Q: What surface does this minibinder cover on its target, an aspartyl protease from Eubacteriales? These are the starting sequences.

Target: MHKLVIKNGLLYTSVILKHEGKSVIVNDVIIDTGAFHTIIAADYLESMDVGFSDEDELVKASGYGGTVCYSVRKKIDSIECGNIVVNNIKLDFGEIDPNERVNGLIGLDYLRSAGVILDLVDLIMYIKK

Binder: RRDGRGRVVFTVTEDGNGNLYYFIYTDDNVYEFKAIEIVEDDGDVEVYRFRLLSVRRRPRRNQ

Structure prediction before any mutation:
Amino acid sequence: MHKLVIKNGLLYTSVILKHEGKSVIVNDVIIDTGAFHTIIAADYLESMDVGFSDEDELVKASGYGGTVCYSVRKKIDSIECGNIVVNNIKLDFGEIDPNERVNGLIGLDYLRSAGVILDLVDLIMYIKK
Amino acid sequence: RRDGRGRVVFTVTEDGNGNLYYFIYTDDNVYEFKAIEIVEDDGDVEVYRFRLLSVRRRPRRNQ
């Protein structure tokens, strides 16, 4: 099981990204069941010296109040919350929080693919049997 | 103000015909992409295949 923390009314955790033999820890990532696609601050690709290529995809998302957000969708080797690992997943990489209080949002793509149960009483997540 | 960590910045422009041009600024490079084909559209999120038009090096910041 993997521990979660409530801060400012939001559910936080950390993830590890792995790609081509490199890894980075991303702290202050929100669990967001209202989002389908997981998005991570694009700075973390830079931290792994990962560039952009023709295999990536361009994402244009409409936000609240008509705000448009842009990101790049890239397939990476894995994303991990503790022992909860999803391999070969397409994640979005973009600008999230100019104040850097939030470095990513974990969406249903990860949560459903991994078979996650969220226990909001004990503030843990784990894989459904 | 930078704290020594690279910041990735996105600038996207749309021309009068609706073509999207994506500029991605990293520590070392500026990437320019053109969206060429929509591959997913659910009303709120559009996903495009794109073509890389250019990659140019950024000047060193320690001048």
């Amino acid at each position: 099981m993997h521990k979660l923390v409530i801060k400012n009314g939001l559910l936080y955790t950390s993830v590890i990204l792995k790609h081509e033999g490199k890894s980075v820890i991303v702290n202050d990532v929100i669990i967001d069941t209202g989002a389908f696609h997981t998005i991570i601050a694009a700075d973390y690709l830079e931290s792994m010296d990962v560039g952009f290529s023709d295999e990536d995809e361009l994402v244009k998302a409409s936000g609240y109040g008509g705000t448009v957000c842009y990101s790049v969708r890239k397939k990476i080797d894995s994303i991990e919350c503790g022992n909860i690992v999803v391999n070969n997943i397409k994640l979005d990489f973009g600008e999230i929080d100019p104040n850097e209080r939030v470095n990513g949002l974990i969406g249903l793509d990860y949560l459903r693919s991994a078979g996650v149960i969220l226990d909001l009483v004990d503030l843990i997540m784990y894989i459904k049997k | 103000r930078r704290d020594g960590r690279g910041r990735v910045v996105f600038t996207v422009t749309e021309d009068g015909n609706g073509n999207l041009y994506y500029f991605i600024y990293t520590d070392d490079n500026v990437y320019e992409f053109k969206a060429i084909e929509i591959v997913e559209d659910d009303g709120d999120v559009e996903v495009y295949r794109f073509r890389l038009l250019s990659v140019r090096r950024r000047p060193r910041r320690n001048q």

A: It covers an exposed strand, a hydrophobic patch and a partly acidic helix. The binder's fourth strand pairs with the target backbone at L58 and K60, while side chains from its sheet rest on target F52, L58, Y70 and V72. Its N-terminal loop reaches the target helix around D43 and Y44. All structures and outcomes here come from comparing computed predictions, and none is measured.

Q: Each trial alters the best design so far, the parent. If the starting binder carried Y22L and E46P, would its predicted binding get stronger?

A: No, it would stay about the same. On the second strand, leucine 22 keeps the tyrosine's contact with target L58 but not with Y70. On the fourth, proline 46 retains the backbone hydrogen bond to target K60, although nearby binder D44 loses its own to target S62. Neither mutation is kept.

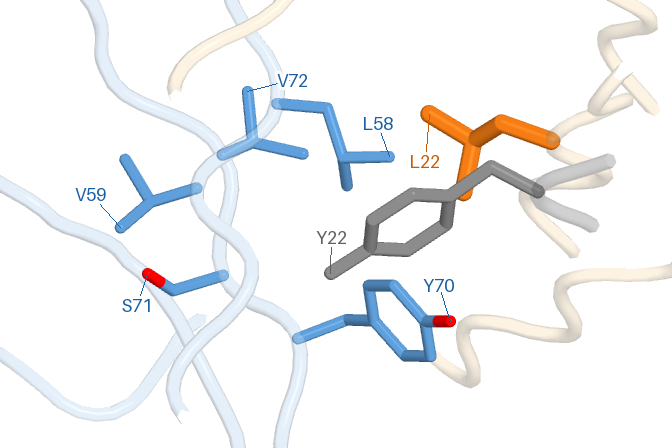
Y22L beside target L58, Y70 and V72, with the old side chain gray, the new one orange and target residues blue. Only one of the repeated predictions is pictured each time, with dashes for its possible hydrogen bonds; the discussion ignores those that don't recur across predictions.

Q: How does E46P rate by itself?

A: Harmful, most likely, so it is dropped. Proline still hydrogen-bonds to target K60 but stops packing against it, and the bond from binder D44 to target S62 is again missing. Proline probably fits poorly in this paired strand, and Y22L may have offset that cost in the previous trial.

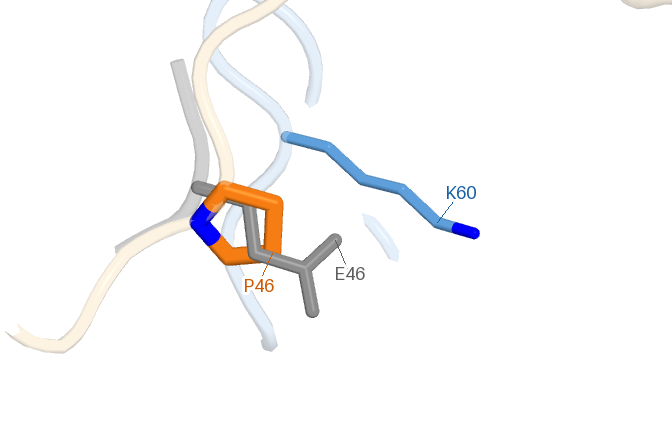
E46P next to target K60.

Q: Would the binder bind better or worse after L20D and F50I?

A: Better, by prediction, and both enter the parent. Position 20, on the second strand, has no lasting target contact with either side chain. On the fourth strand, isoleucine 50 holds target D56 and L58 while giving up the phenylalanine's contact with E57, and binder F10 gains target Y70. A beta-branched residue may suit the strand, but this trial cannot separate the two mutations.

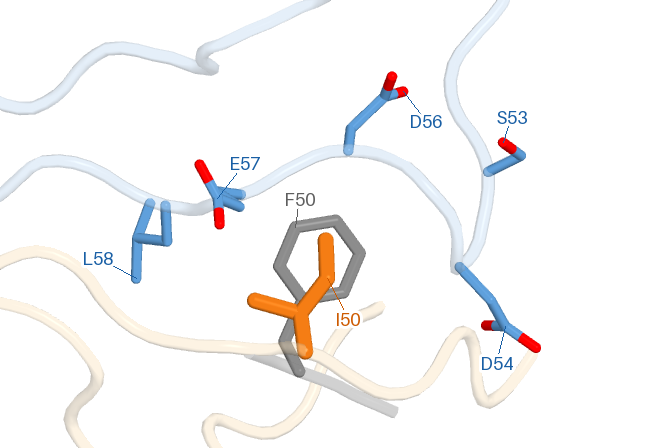
F50I among target D56, E57 and L58.

Q: Is the E46V variant worse at binding than this parent?

A: No, it is predicted to be equivalent and is set aside. The hydrogen bond to target K60 uses the backbone, so valine makes it just as glutamate does. Binder Y48 also comes against K60, with no evident benefit.

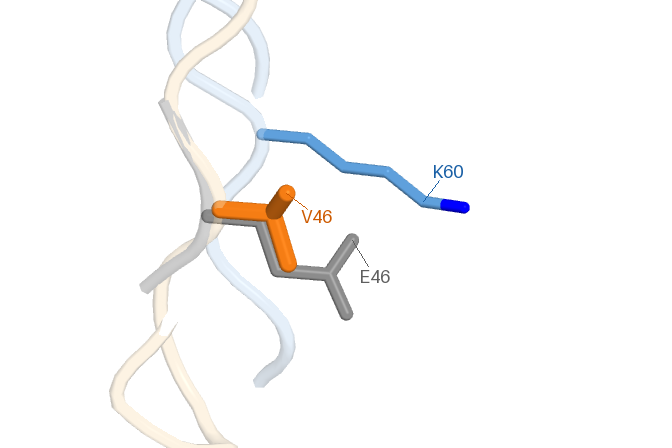
E46V alongside target K60.

Q: If the binder carried F10L together with E46V, would binding get stronger?

A: No, modelled binding stays about the same, and the parent stands. On the first strand, F10 spreads over target A42, Y70, S71, V72, G94 and E95, whereas leucine meets only L58 and Y70. Valine 46 keeps the backbone bond. New contacts from binder R5 to target E100 and N103, and from binder V8 to target F52, may make up for the smaller footprint.

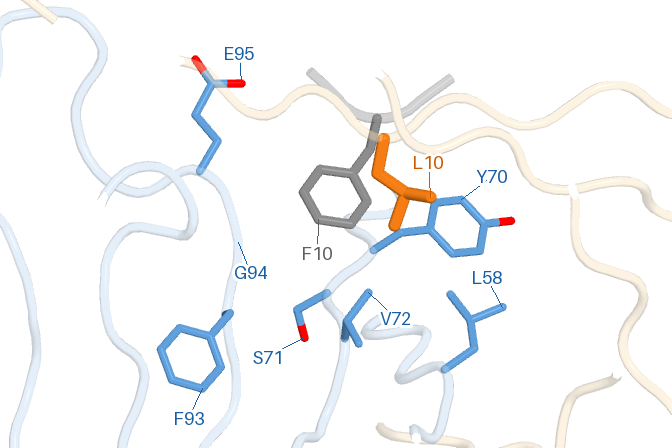
F10L with target L58, Y70, S71, V72, G94 and E95.

Q: How would you rate V39L?

A: Neutral, most likely, and it is not retained. Valine on the third strand only grazes target E57, and the longer leucine settles against it. Meanwhile, the salt bridge between binder E40 and target R73 disappears, so the effects may cancel.

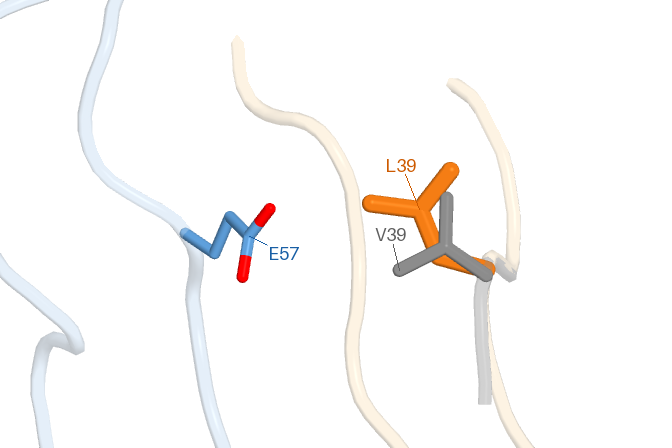
V39L near target E57.

Q: Would binding be better or worse after Y22L alone?

A: Better, the prediction says, and it joins the parent. Leucine again keeps target L58 and releases Y70, while binder F10 loses target Y70 and E95. The gains lie in the N-terminal loop, where R5 reaches target E100 and N103 and the G6 backbone bonds to target S47. The smaller side chain may let the binder seat differently. The result also supports the idea that Y22L masked the cost of proline earlier.

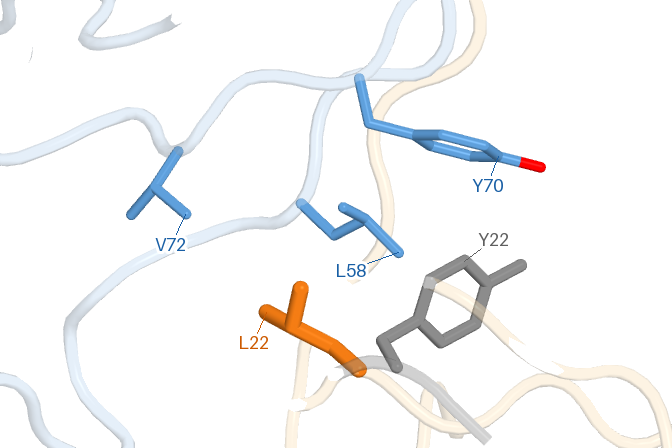
Y22L facing target L58, Y70 and V72.

Q: Is the D20L variant, which restores the original leucine, worse than the parent?

A: No, its computed binding is equivalent, so D20 stays. Neither residue engages the target consistently, and binder R5 loses target E100 and N103 without a clear penalty. This suggests that F50I supplied the earlier gain, although the parent has changed since then.

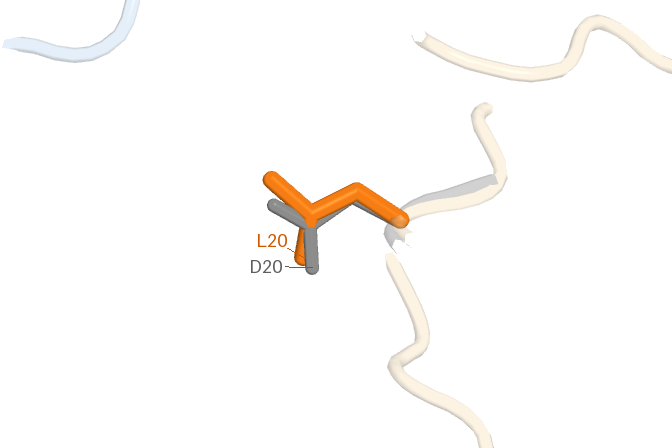
D20L, with no target residue close enough to draw.

Q: If the binder carried T26N and V45F, would it bind more strongly?

A: No, binding is expected to stay about the same, and neither is adopted. Loop residue 26 trades contact with target F52 for a hydrogen bond to target E46, while binder D27 loses its bond to that glutamate and binder G6 its bond to target S47. On the fourth strand, phenylalanine 45 rests on target A61, which valine only brushes. Gains and losses appear to balance.

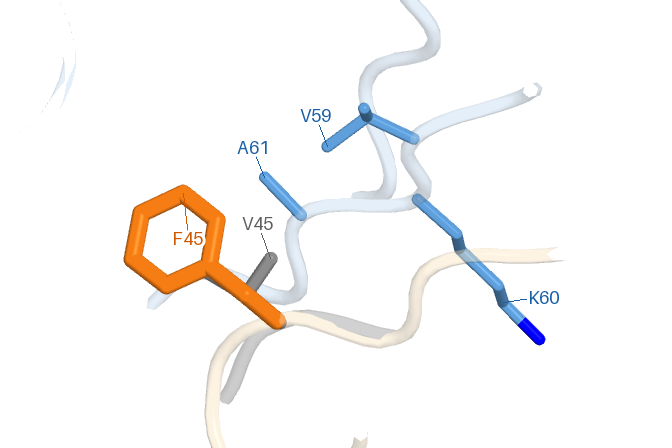
V45F beside target V59, K60 and A61.

Q: Rate N17D as a change to binding.

A: Neutral, most likely. This loop position forms no stable contact with the target as either asparagine or aspartate, so the added charge has no obvious partner. The parent is unchanged.

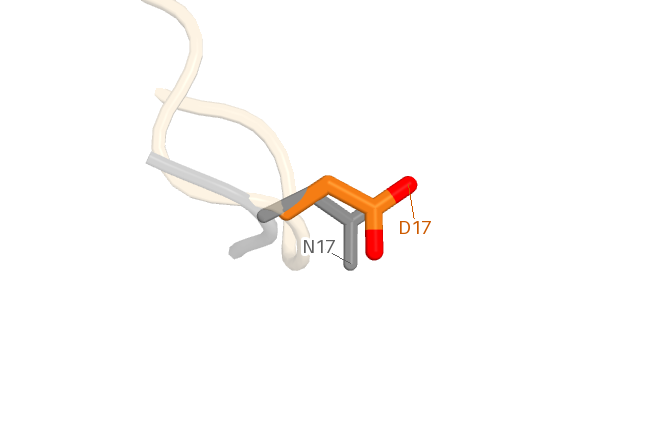
N17D, with no target residue within drawing range.

Q: Would the binder fare better or worse with I24H and A35L?

A: Far worse, according to the prediction, and both are discarded. Residue 24, on the second strand, still meets target F52, but now puts a polar ring against that hydrophobic side chain. On the third strand, leucine 35 presses on target L58, which alanine hardly reaches. Binder R5 also loses its salt bridge to target D43 and its packing on Y44. Buried polarity or crowding could be responsible, and neither mutation can be singled out.

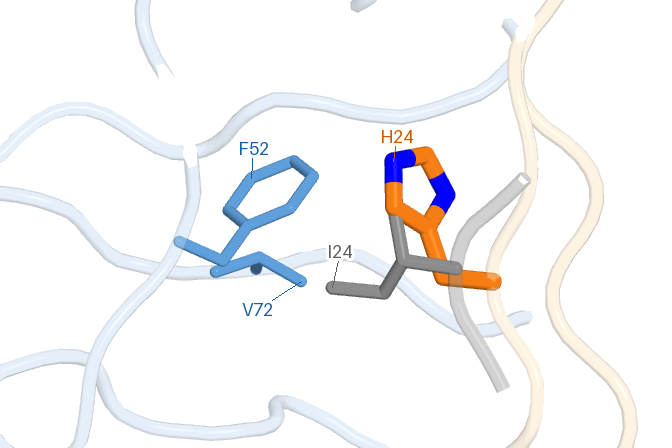
I24H with target F52 and V72.

Q: On the present parent, is the variant with F10L and E46V worse at binding?

A: No, it is predicted to be better, and both are carried forward. Leucine 10 keeps target S71 and V72 while shedding the phenylalanine's contacts with A42, F52, F93 and G94. Valine 46 preserves the bond to target K60, and binder I50 gains target E57. This pair was neutral before, and the only difference between the two parents is Y22L. Positions 10 and 22 face the same patch, so their side chains may fit interdependently, though the contacts alone do not explain the gain.

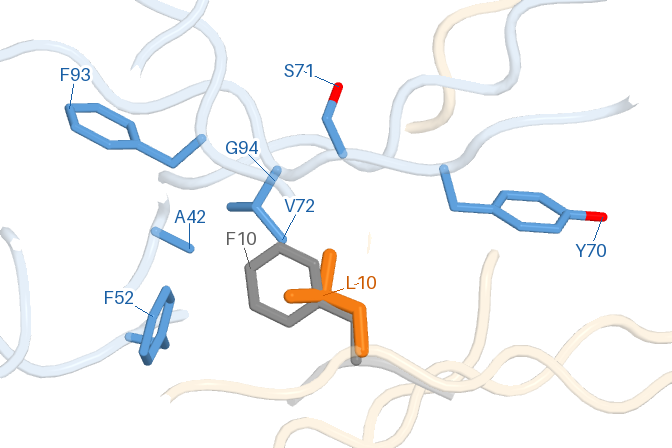
F10L amid target A42, F52, S71, V72 and F93.

Q: If the binder carried G6Y and V46D, would its binding get stronger?

A: No, it is predicted to weaken instead, so the parent remains. Tyrosine 6 merely skims target E46, and neighboring binder R5 loses its salt bridge to target D43 and its hydrogen bond to Y44. Aspartate 46 keeps the backbone bond to target K60 but generally favors strands less than valine does. The loop may need glycine's flexibility, the strand may suffer, or both.

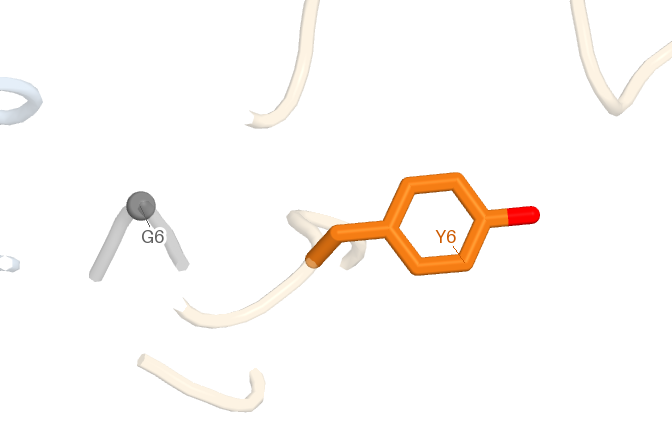
G6Y with the old binder overlaid on the new pose and no target residue near enough to draw.

Q: What is your rating for V45F alone?

A: Neutral, most likely, and it is left out. Phenylalanine again replaces glancing contacts along target V59 to A61 with firmer packing on A61. That extra contact seems to add little.

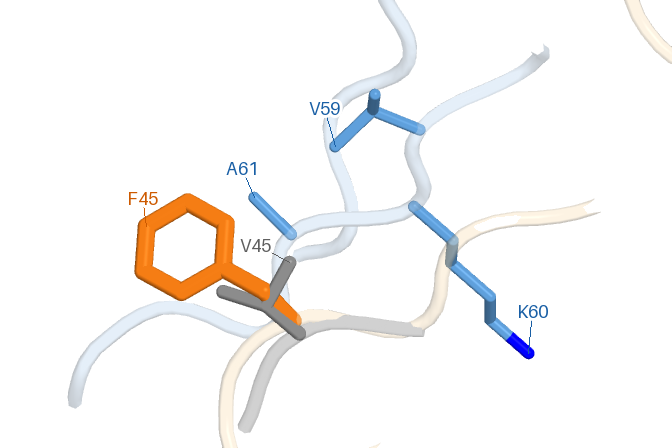
V45F along target V59, K60 and A61.

Q: Would binding be better or worse after R51Q?

A: Neither, it is expected to be similar, and R51 stays. This fourth-strand arginine lies at the fringe of target D54 without forming a salt bridge, so glutamine, equally peripheral, apparently gives up little.

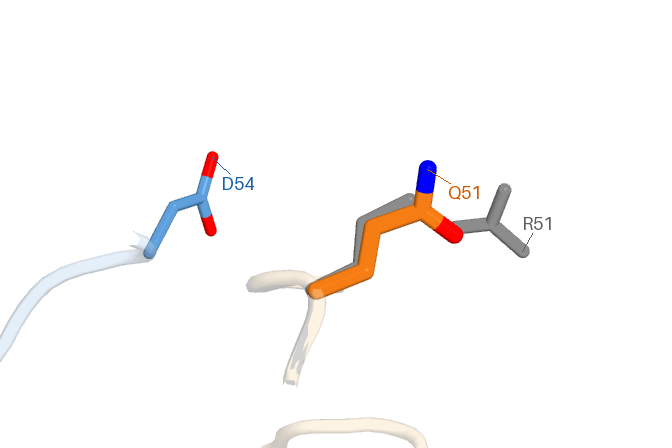
R51Q near target D54.

Q: Is the variant with T11E and V46I worse than the parent?

A: No, it is modelled as equivalent and is not taken up. Position 11, on the first strand, has no persistent target contact before or after. Isoleucine 46 is beta-branched like valine and maintains the same backbone bond to target K60.

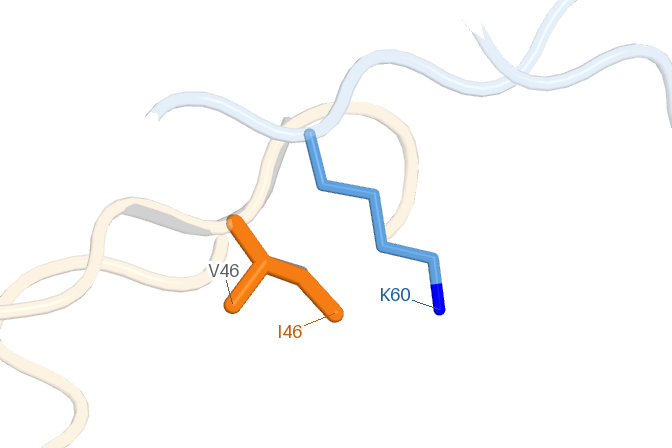
V46I beside target K60.

Q: Would carrying R5E and L10R strengthen binding?

A: No, predicted binding weakens sharply, and both are rejected. Binder R5 forms salt bridges with target D43 and E100 and hydrogen bonds with Y44 and N103, and glutamate keeps none of them. Arginine 10 loses the leucine's hold on target S71 and V72, and binder V8 comes away from target A42 and D43. Charge repulsion at the acidic site and a charge in the hydrophobic patch are both plausible causes, in unknown proportions.

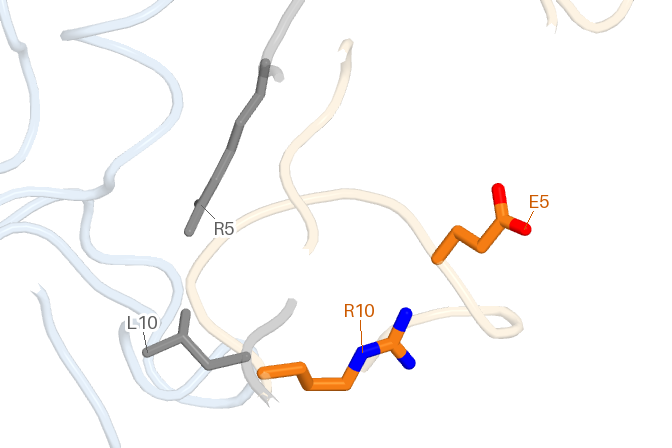
R5E and L10R with the old binder overlaid on the new pose and no target residue close enough to show.

Q: How do R7E and L22K rate together?

A: Very harmful, most likely, so neither is kept. Loop residue 7 remains at the edge of target D43 and E46, but now shares their negative charge. Lysine 22 still lies against target L58, bringing a charge to a hydrophobic contact. Binder V12 loses target L58, and binder T26 and D27 lose their packing on target F52 and hydrogen bond to target E46, respectively. Either mutation could drive the decline.

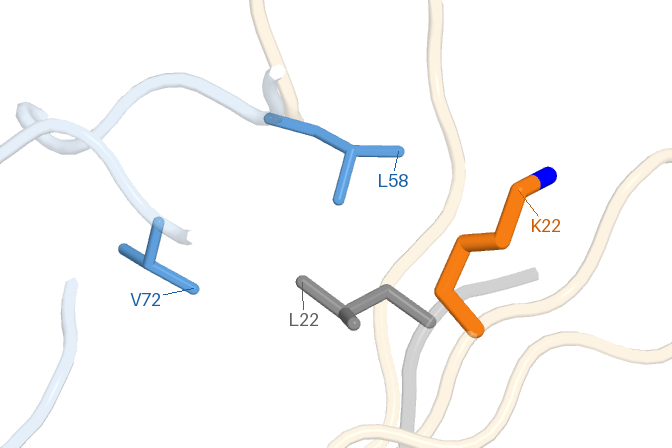
L22K next to target L58 and V72.

Q: Which design is best overall?

A: It is the one carrying F10L, L20D, Y22L, E46V and F50I. Its predicted binding is far better than that of the start, and its interface is modelled with confidence.

Final sequence: RRDGRGRVVLTVTEDGNGNDYLFIYTDDNVYEFKAIEIVEDDGDVVVYRIRLLSVRRRPRRNQ

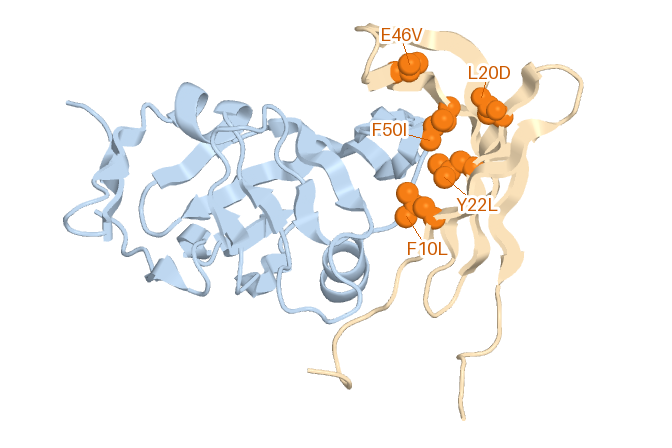
The whole final complex, with the target pale blue, the binder pale orange and side chains that differ from the start as orange spheres.

Q: What does this target want from a binder?

A: The predictions favor a strand that pairs with its exposed backbone, with binder positions 44, 46, 48 and 52 bonding to target S62, K60, L58 and D54. Valine or isoleucine suits position 46, and isoleucine appears to suit 50.

They also favor hydrophobic cover for target F52, L58, Y70 and V72, supplied by binder V8, L10, V12, L22, I24, Y31 and F33. Larger is not necessarily better: leucine outperforms tyrosine at 22, and with that in place, leucine at 10 together with valine at 46 improves the design further. In the loop, the favored design has arginine at 5 beside glycine at 6. The salt bridge from binder R5 to target D43 is missing in several poorer variants, whereas its contacts with E100 and N103 seem dispensable.

The predictions argue against proline at binder position 46. With less certainty, because these mutations come in pairs, they also disfavor acidic residues at 5 or 7, polar or charged ones at 10, 22 or 24, added bulk at 6 or 35, and aspartate at 46.